# Mutating a minibinder against a head decoration protein

Our target is the head decoration protein from Pseudodesulfovibrio.

Target sequence: MTRKYSSYTSLEQVRFVGDHPVLMKPLTLLSSGTVREVKAGTVLGKVTASDKHTEWDVSASDGSQNADLILAETVNVPASGDEKSVAYRHGEFLEIGLTFDPDANAAQILAAKDVLEAKGVYIK

Starting binder: ETFEELLERYMPRLAAAVEEGDPEEARRVMREFAEDRERTGLDEKLHEKVMRVMERIVEQVEERQRQ

Structure prediction before any mutation:
């Protein structure tokens, strides 16, 4: 892990994907009133009422407090209208390449990892 | 047929090719997916995103074989 020269975009997006084959699914990311970038490797939660996704949010009560998928590609979500994308629903992923809710503590992150692993999304 | 249903027909085949270390089969799966998407006229923007991710997955397999 000592490379000095790497393709930042390509390597960043796949550095967190391990050796086990991945499966993907399409999803819709909810707009939030401002343009935002959601990076590949972001842990996502599903809002139950809309069946759409947003960043995993430990303080939520709409369903997005439950870790569900890992975003496969960096996307810009518009201020309104939502954004279609793809996420990993199965595979092995390196924790160091994942993004969790910045407000989450270690116990909450551990619990999110347990939820993901129960669904076949393995974190190592 | 929805985009999700189309993707579900192809992702397991891609995963199997990756597990077998067979990048030629993986690229054949990708080509067939692209042809079916064109025939069905499904979401072009989402297709482009999926193809980029599939390409990255296959490149990872090819890199491992060179090592």
């Amino acid at each position: 892990m000592t490379r000095k020269y790497s393709s930042y975009t390509s390597l960043e997006q796949v550095r967190f994907v391990g050796d086990h084959p991945v499966l993907m699914k399409p999803l819709t990311l909810l707009s939030s009133g401002t343009v935002r970038e959601v990076k590949a490797g972001t842990v996502l939660g599903k809002v139950t009422a809309s069946d759409k996704h947003t960043e995993w949010d430990v303080s939520a009560s709409d369903g997005s407090q439950n870790a569900d998928l890992i975003l496969a590609e960096t996307v810009n979500v518009p201020a309104s209208g939502d954004e279609k994308s793809v996420a990993y629903r199965h595979g092995e992923f390196l924790e160091i390449g994942l993004t969790f809710d910045p407000d989450a503590n270690a116990a909450q992150i551990l619990a999110a990892k347990d939820v993901l692993e129960a669904k076949g999304v393995y974190i190592k | 047929e929805t985009f999700e249903e189309l993707l579900e027909r192809y992702m397991p085949r891609l995963a199997a090719a990756v597990e077998e270390g067979d990048p030629e089969e993986a690229r054949r799966v990708m080509r067939e997916f692209a042809e079916d998407r064109e025939r069905t006229g499904l979401d072009e923007k989402l297709h482009e995103k999926v193809m980029r991710v599939m390409e990255r997955i296959v490149e990872q397999v090819e890199e491992r074989q060179r090592q």

Every structure and outcome here is computed, so the verdicts reflect predicted interfaces and not measured affinities.

## E4I/V53Y

We begin with E4I/V53Y, which scores far below the starting design, our running best. Originally, E4 in binder helix 1 rests on target P26, and V53 in helix 3 nestles against target M24, A72 and Y88. The mutant cannot be placed reliably. Tyrosine may be too large for that site, but we cannot separate the two mutations.

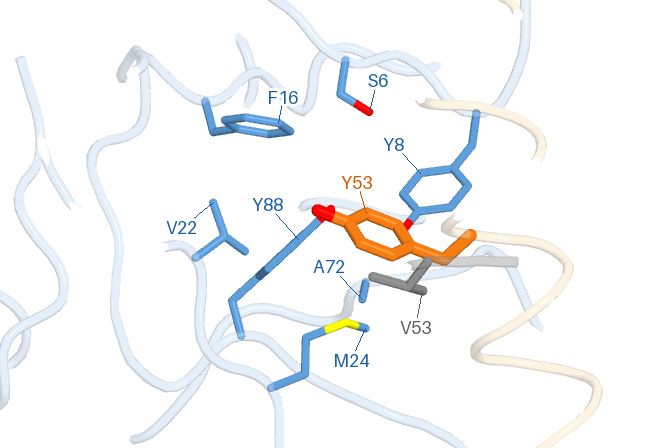
V53Y near target M24, A72 and Y88, with the old side chain gray, the new one orange and target residues blue. The close-ups each come from a single predicted structure, whose polar contacts are dashed; a bond that most other predictions lack is treated as absent in the text.

## E8Y/A15Y/D43E

E8Y/A15Y/D43E is computed to be strongly unfavorable. In the running best, E8 pairs with target R89, loop residue D43 pairs with target K84, and A15 just grazes target P21, V22 and L23. Again, no trustworthy binding geometry emerges. Removing a charge or crowding position 15 could each contribute.

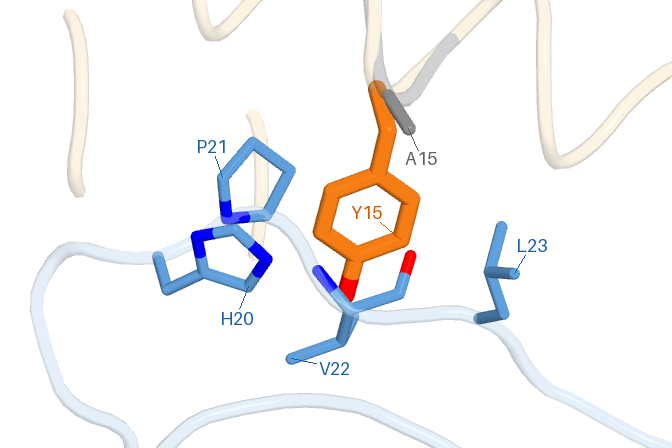
A15Y laid onto the earlier pose, beside target H20, P21, V22 and L23.

## L6M/L7F/M11E

With L6M/L7F/M11E we get a better predicted binder, and a new running best. The binder repositions: where L7 lay on target M24 and K25, the F7 ring covers M24 and P26. Position 11 gives up packing on target L23 and M24 for a salt bridge to R89, replacing the one from binder E8. Meanwhile, binder A15 and V18 settle onto L23. Position 6 makes no lasting contact, so the ring and the acid are the likelier contributors.

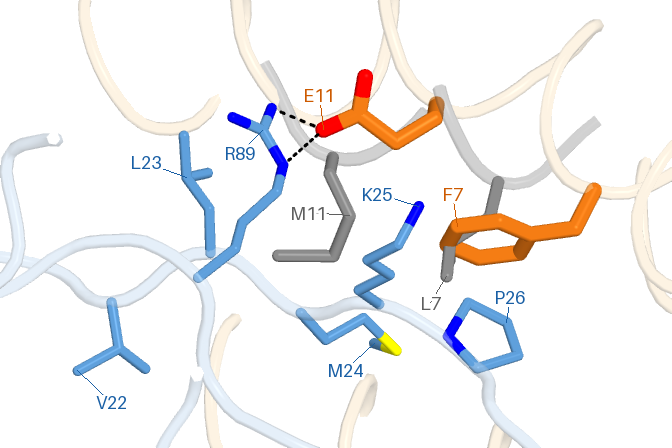
L7F and M11E with target L23, M24, K25, P26 and R89.

## E19M/Q65N

E19M/Q65N scores above the running best and is carried forward. E19, in helix 1, only brushes target L23, whereas methionine lies against target P21, L23 and H90. A flexible, nonpolar chain plausibly suits that patch better than a carboxylate. Position 65 stays off the target.

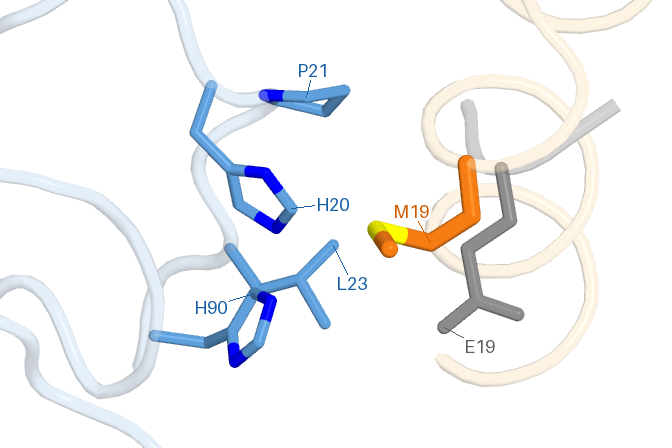
E19M beside target H20, P21, L23 and H90.

## D43P/I57V

Next, D43P/I57V is computed to be unfavorable. Proline loses the faint contact that D43 has with target K84, and nearby, binder K45 and L46 let go of target E83 and S85. The smaller V57 still reaches target V22 and M24, as isoleucine does. A stiffened loop or thinner packing might be responsible.

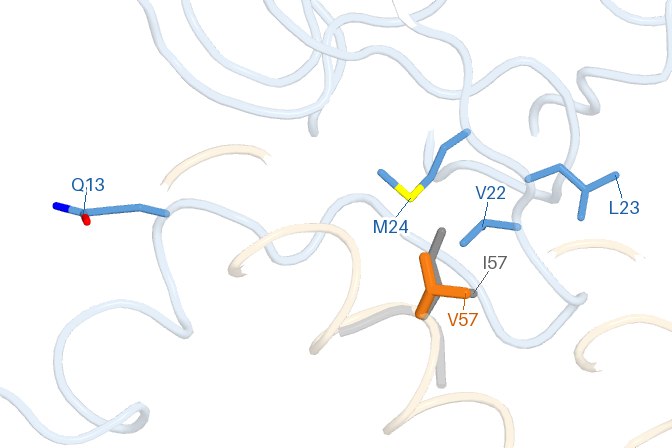
I57V with target Q13, V22, L23 and M24.

## M19I/L46Y/R64Y

M19I/L46Y/R64Y gives a poorer predicted binder. Branched I19 keeps target P21 but loses L23 and H90. In helix 3, Y46 retains leucine's contacts with target K84 and S85 and adds a hydrogen bond to the L27 backbone. Position 64 trades a salt bridge with target D19 for packing on Y5. The additions apparently cannot offset the losses.

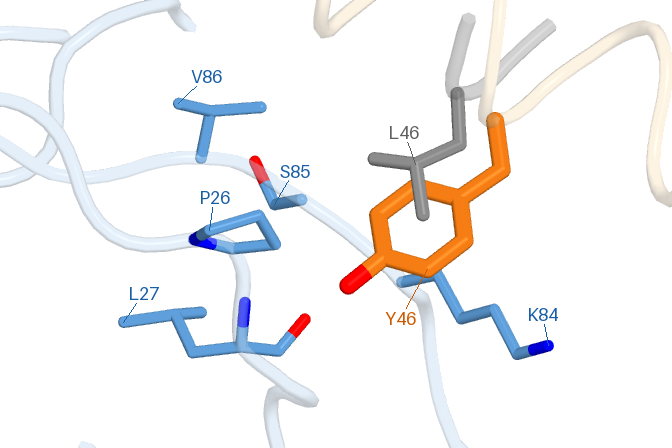
L46Y among target P26, L27, K84, S85 and V86.

## A15L/E55I

The pair A15L/E55I scores below the running best. Leucine touches target L23, as alanine already does, and I55 reaches target Y5 from a previously uninvolved position. However, binder V18 loses L23 and M19 loses target P21. Perhaps extra bulk at 15 displaces its neighbors.

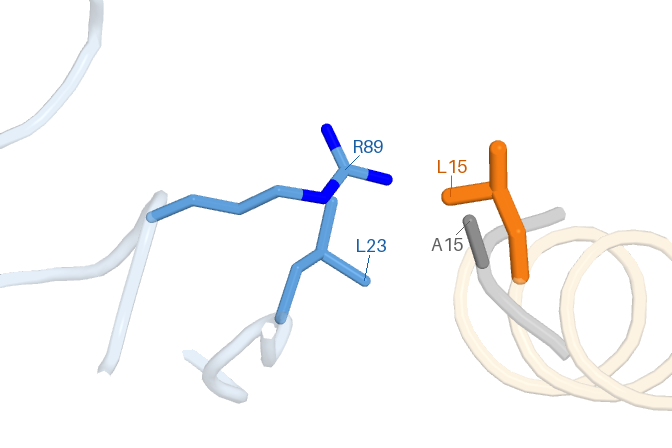
A15L near target L23 and R89.

## E11S/R64M

E11S/R64M is also a poorer predicted binder. Serine cannot keep the E11 salt bridge to target R89, and methionine abandons R64's pairing with target D19. The binder moves, and its V18 comes off target P21 and L23. Those charge pairs may help hold the orientation.

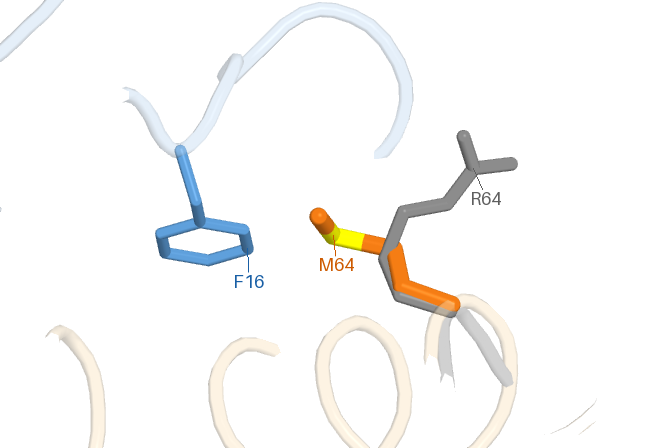
R64M with target F16, the old binder laid onto the new pose.

## F33M/K45E

F33M/K45E is computed to be favorable and becomes the running best. Position 33, in helix 2, has no lasting target contact before or after. K45E turns a salt bridge with target E83 into a close approach of like charges, which ought to cost something. Binder E4 regains target P26, but the contacts do not really explain this result.

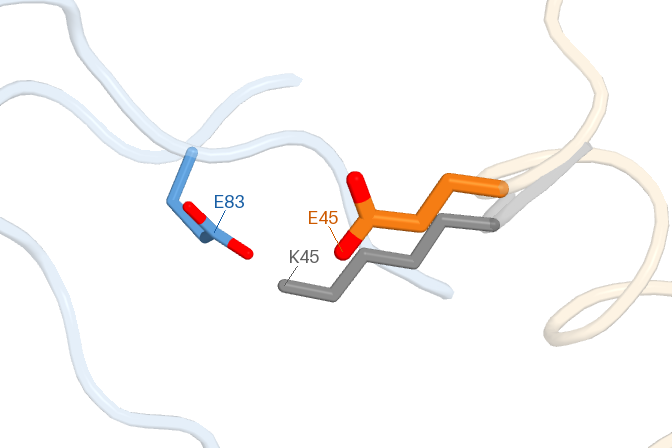
K45E beside target E83.

## E4L/F7L/I57V

E4L/F7L/I57V scores far below the running best. L4 loses the glutamate's salt bridge to target K84 and hardly reaches P26. F7 spans target M24, K25 and P26, but leucine keeps only M24. V57 retains just a trace of isoleucine's packing, at target V22. The interface thins on both helices, probably compounding the damage.

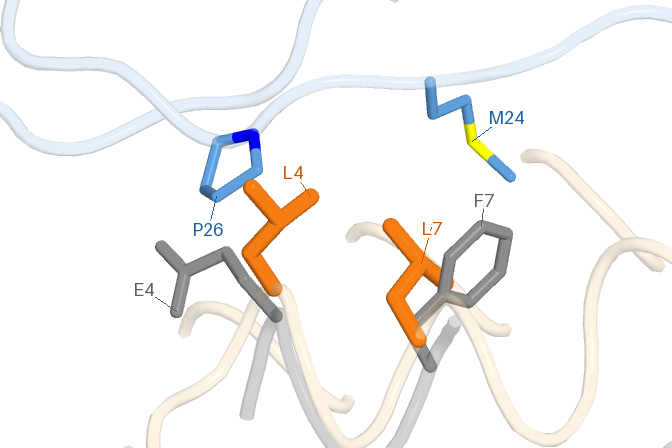
F7L and E4L with target M24 and P26, the old binder laid onto the new pose.

## V50L/V53I/M54W

Now take V50L/V53I/M54W, a much poorer predicted binder. All three enlarge helix 3 residues that meet target M24. L50 adds target V86, but I53 loses A72 and V86, and W54 only skims the surface. Binder A15 and V18 also leave target L23. We can infer that this face has little spare room.

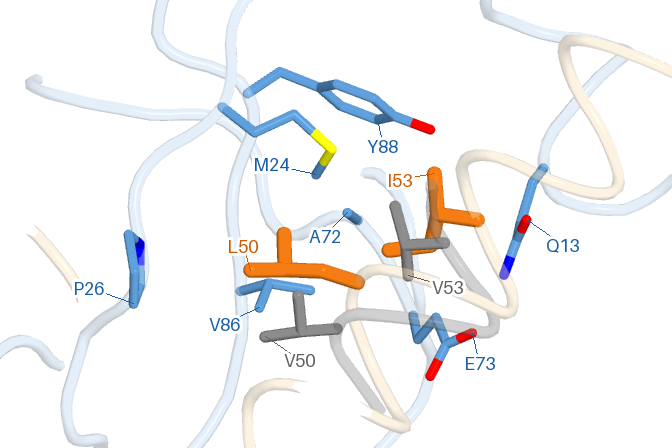
V53I and V50L around target M24, A72, E73 and V86.

## E1Q/F7L

E1Q/F7L is computed to be unfavorable. Position 1 stays clear of the target, making this a cleaner look at the ring. Leucine holds only target P26, giving up M24 and K25, and the binder shifts, with A15 and V18 losing target L23. Phenylalanine's broad face seems to help seat helix 1.

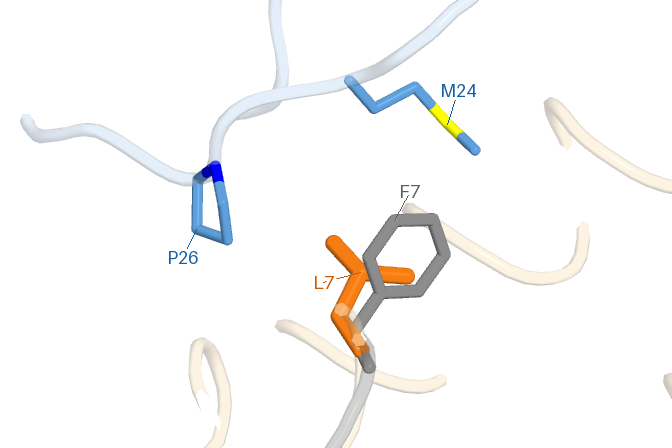
F7L with target M24 and P26, the old binder laid onto the new pose.

## I57Q/E59A

I57Q/E59A scores below the running best. Glutamine exchanges isoleucine's packing on target V22 and M24 for a hydrogen bond to the V22 backbone, while position 59 remains uninvolved. Binder Q60 gains backbone hydrogen bonds too, yet these polar contacts appear a poor substitute for nonpolar packing.

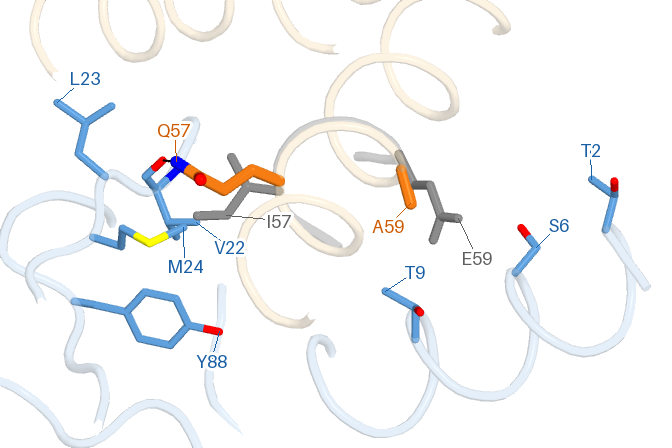
I57Q and E59A with nearby target residues, including V22, M24 and Y88.

## V50W/R52Y/I57M

V50W/R52Y/I57M is computed to be highly unfavorable. W50 extends from target M24 to P26 and V86, and M57 keeps V22 and M24. But Y52 leaves target E73 for Y5 and Y8, and binder R56 loses its E73 salt bridge as well. Added bulk may unseat helix 3 while that acid loses its partners.

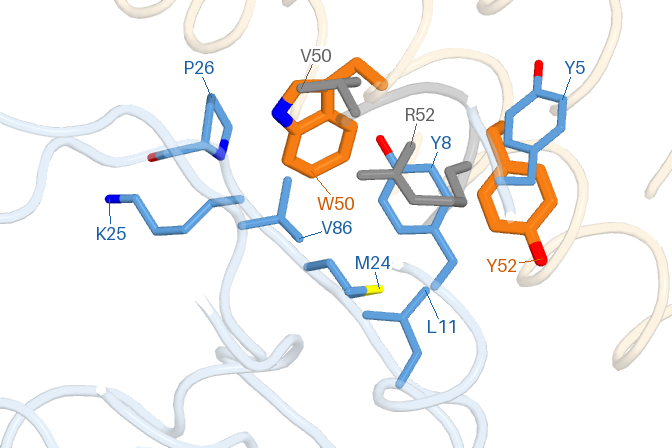
V50W and R52Y with target Y5, Y8, M24, P26 and V86.

## P12R/M19Q

P12R/M19Q makes a poorer predicted binder. Neither residue at 12 engages the target. Glutamine at 19 loses methionine's contacts with target P21, L23 and H90, and the binder shifts. Alongside the glutamate and isoleucine versions, this suggests that both reach and nonpolar character matter here.

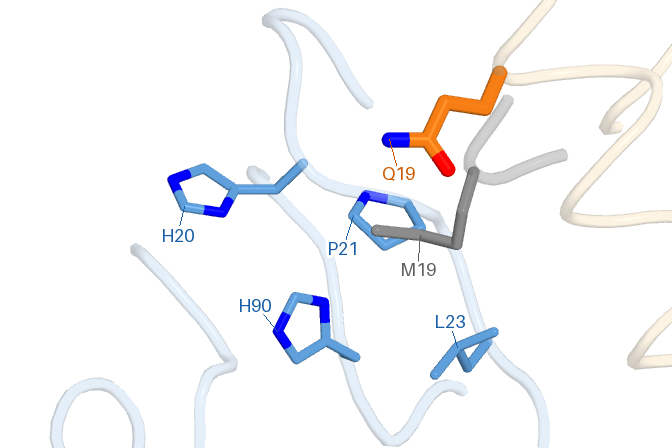
M19Q near target H20, P21, L23 and H90.

## E1Q/F7L/V18I

E1Q/F7L/V18I scores below the running best. Q1 again contacts nothing steadily, and L7 this time keeps only target M24. Valine at 18 touches target P21 and L23, but isoleucine holds only P21 as the binder moves. Since E1Q/F7L already loses that L23 contact, we cannot blame V18I.

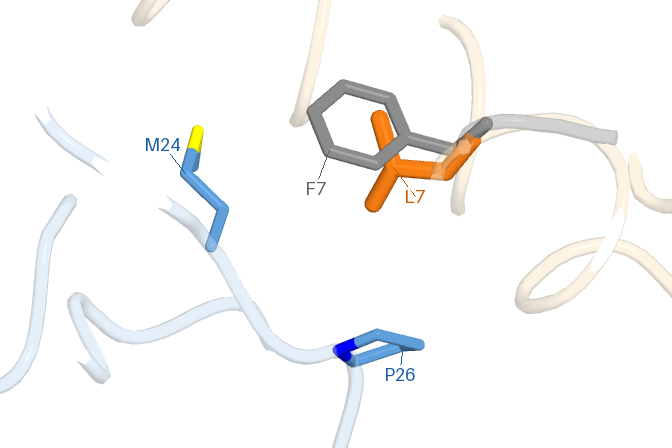
F7L beside target M24 and P26, the old binder laid onto the new pose.

## R56Y/Q60H

R56Y/Q60H scores about level with the running best, which we keep. Y56 gives up arginine's bonds to target E73 and the A72 backbone, packing on Q13 and V17 instead. Where Q60 makes only glancing contact, H60 rests on target V17 and D19 and hydrogen-bonds to the G18 backbone. Gains and losses seem to cancel.

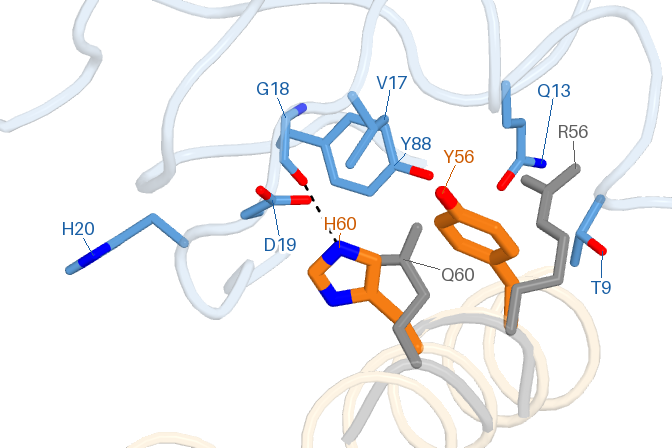
R56Y and Q60H with target Q13, V17, G18 and D19.

## E59P/R64G

E59P/R64G is a far poorer predicted binder. Glycine removes R64's hydrogen bond to the target D19 backbone, and binder V18 and I57 lose target P21 and M24, respectively. Position 59 touches the target in neither form, but proline and glycine both tend to destabilize helices, so a weakened helix 3 is a plausible cause.

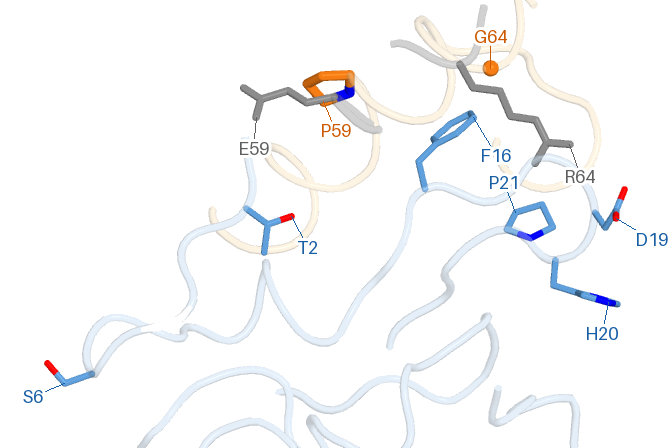
R64G and E59P with target F16, D19, H20 and P21.

## The overall best design

The best design carries L6M/L7F/M11E/E19M/F33M/K45E/Q65N. It scores far above the start, with a confidently predicted interface.

Final binder: ETFEEMFERYEPRLAAAVMEGDPEEARRVMREMAEDRERTGLDEELHEKVMRVMERIVEQVEERNRQ

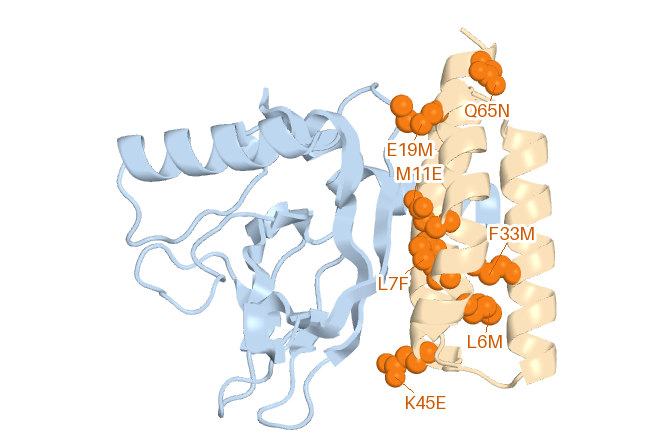
The final complex, with the target pale blue, the binder pale orange and side chains that differ from the start as orange spheres.

## What this target wants

The predictions favor nonpolar coverage of the target stretch from P21 to P26. On binder helix 1, that means an aromatic ring at 7, compact A15 and V18, and a long, flexible methionine at 19. On helix 3, they favor modestly sized V50, V53, M54 and I57 around target M24, with L46 against target K84 and S85.

Around that core, the favored design pairs binder acids E4 and D43 with target K84, and E11 with target R89. Binder K49 meets target E83, R52 and R56 meet target E73, and R64 reaches target D19. Not every pair looks essential, since K45 and R56 can each be replaced in combination with another mutation.

The predictions argue against extra bulk at 15, 50, 53 or 54, leucine at 7, polar residues at 19 or 57, and helix breakers in helix 3. Because these mutations always come in groups, the lesson for each position remains an inference.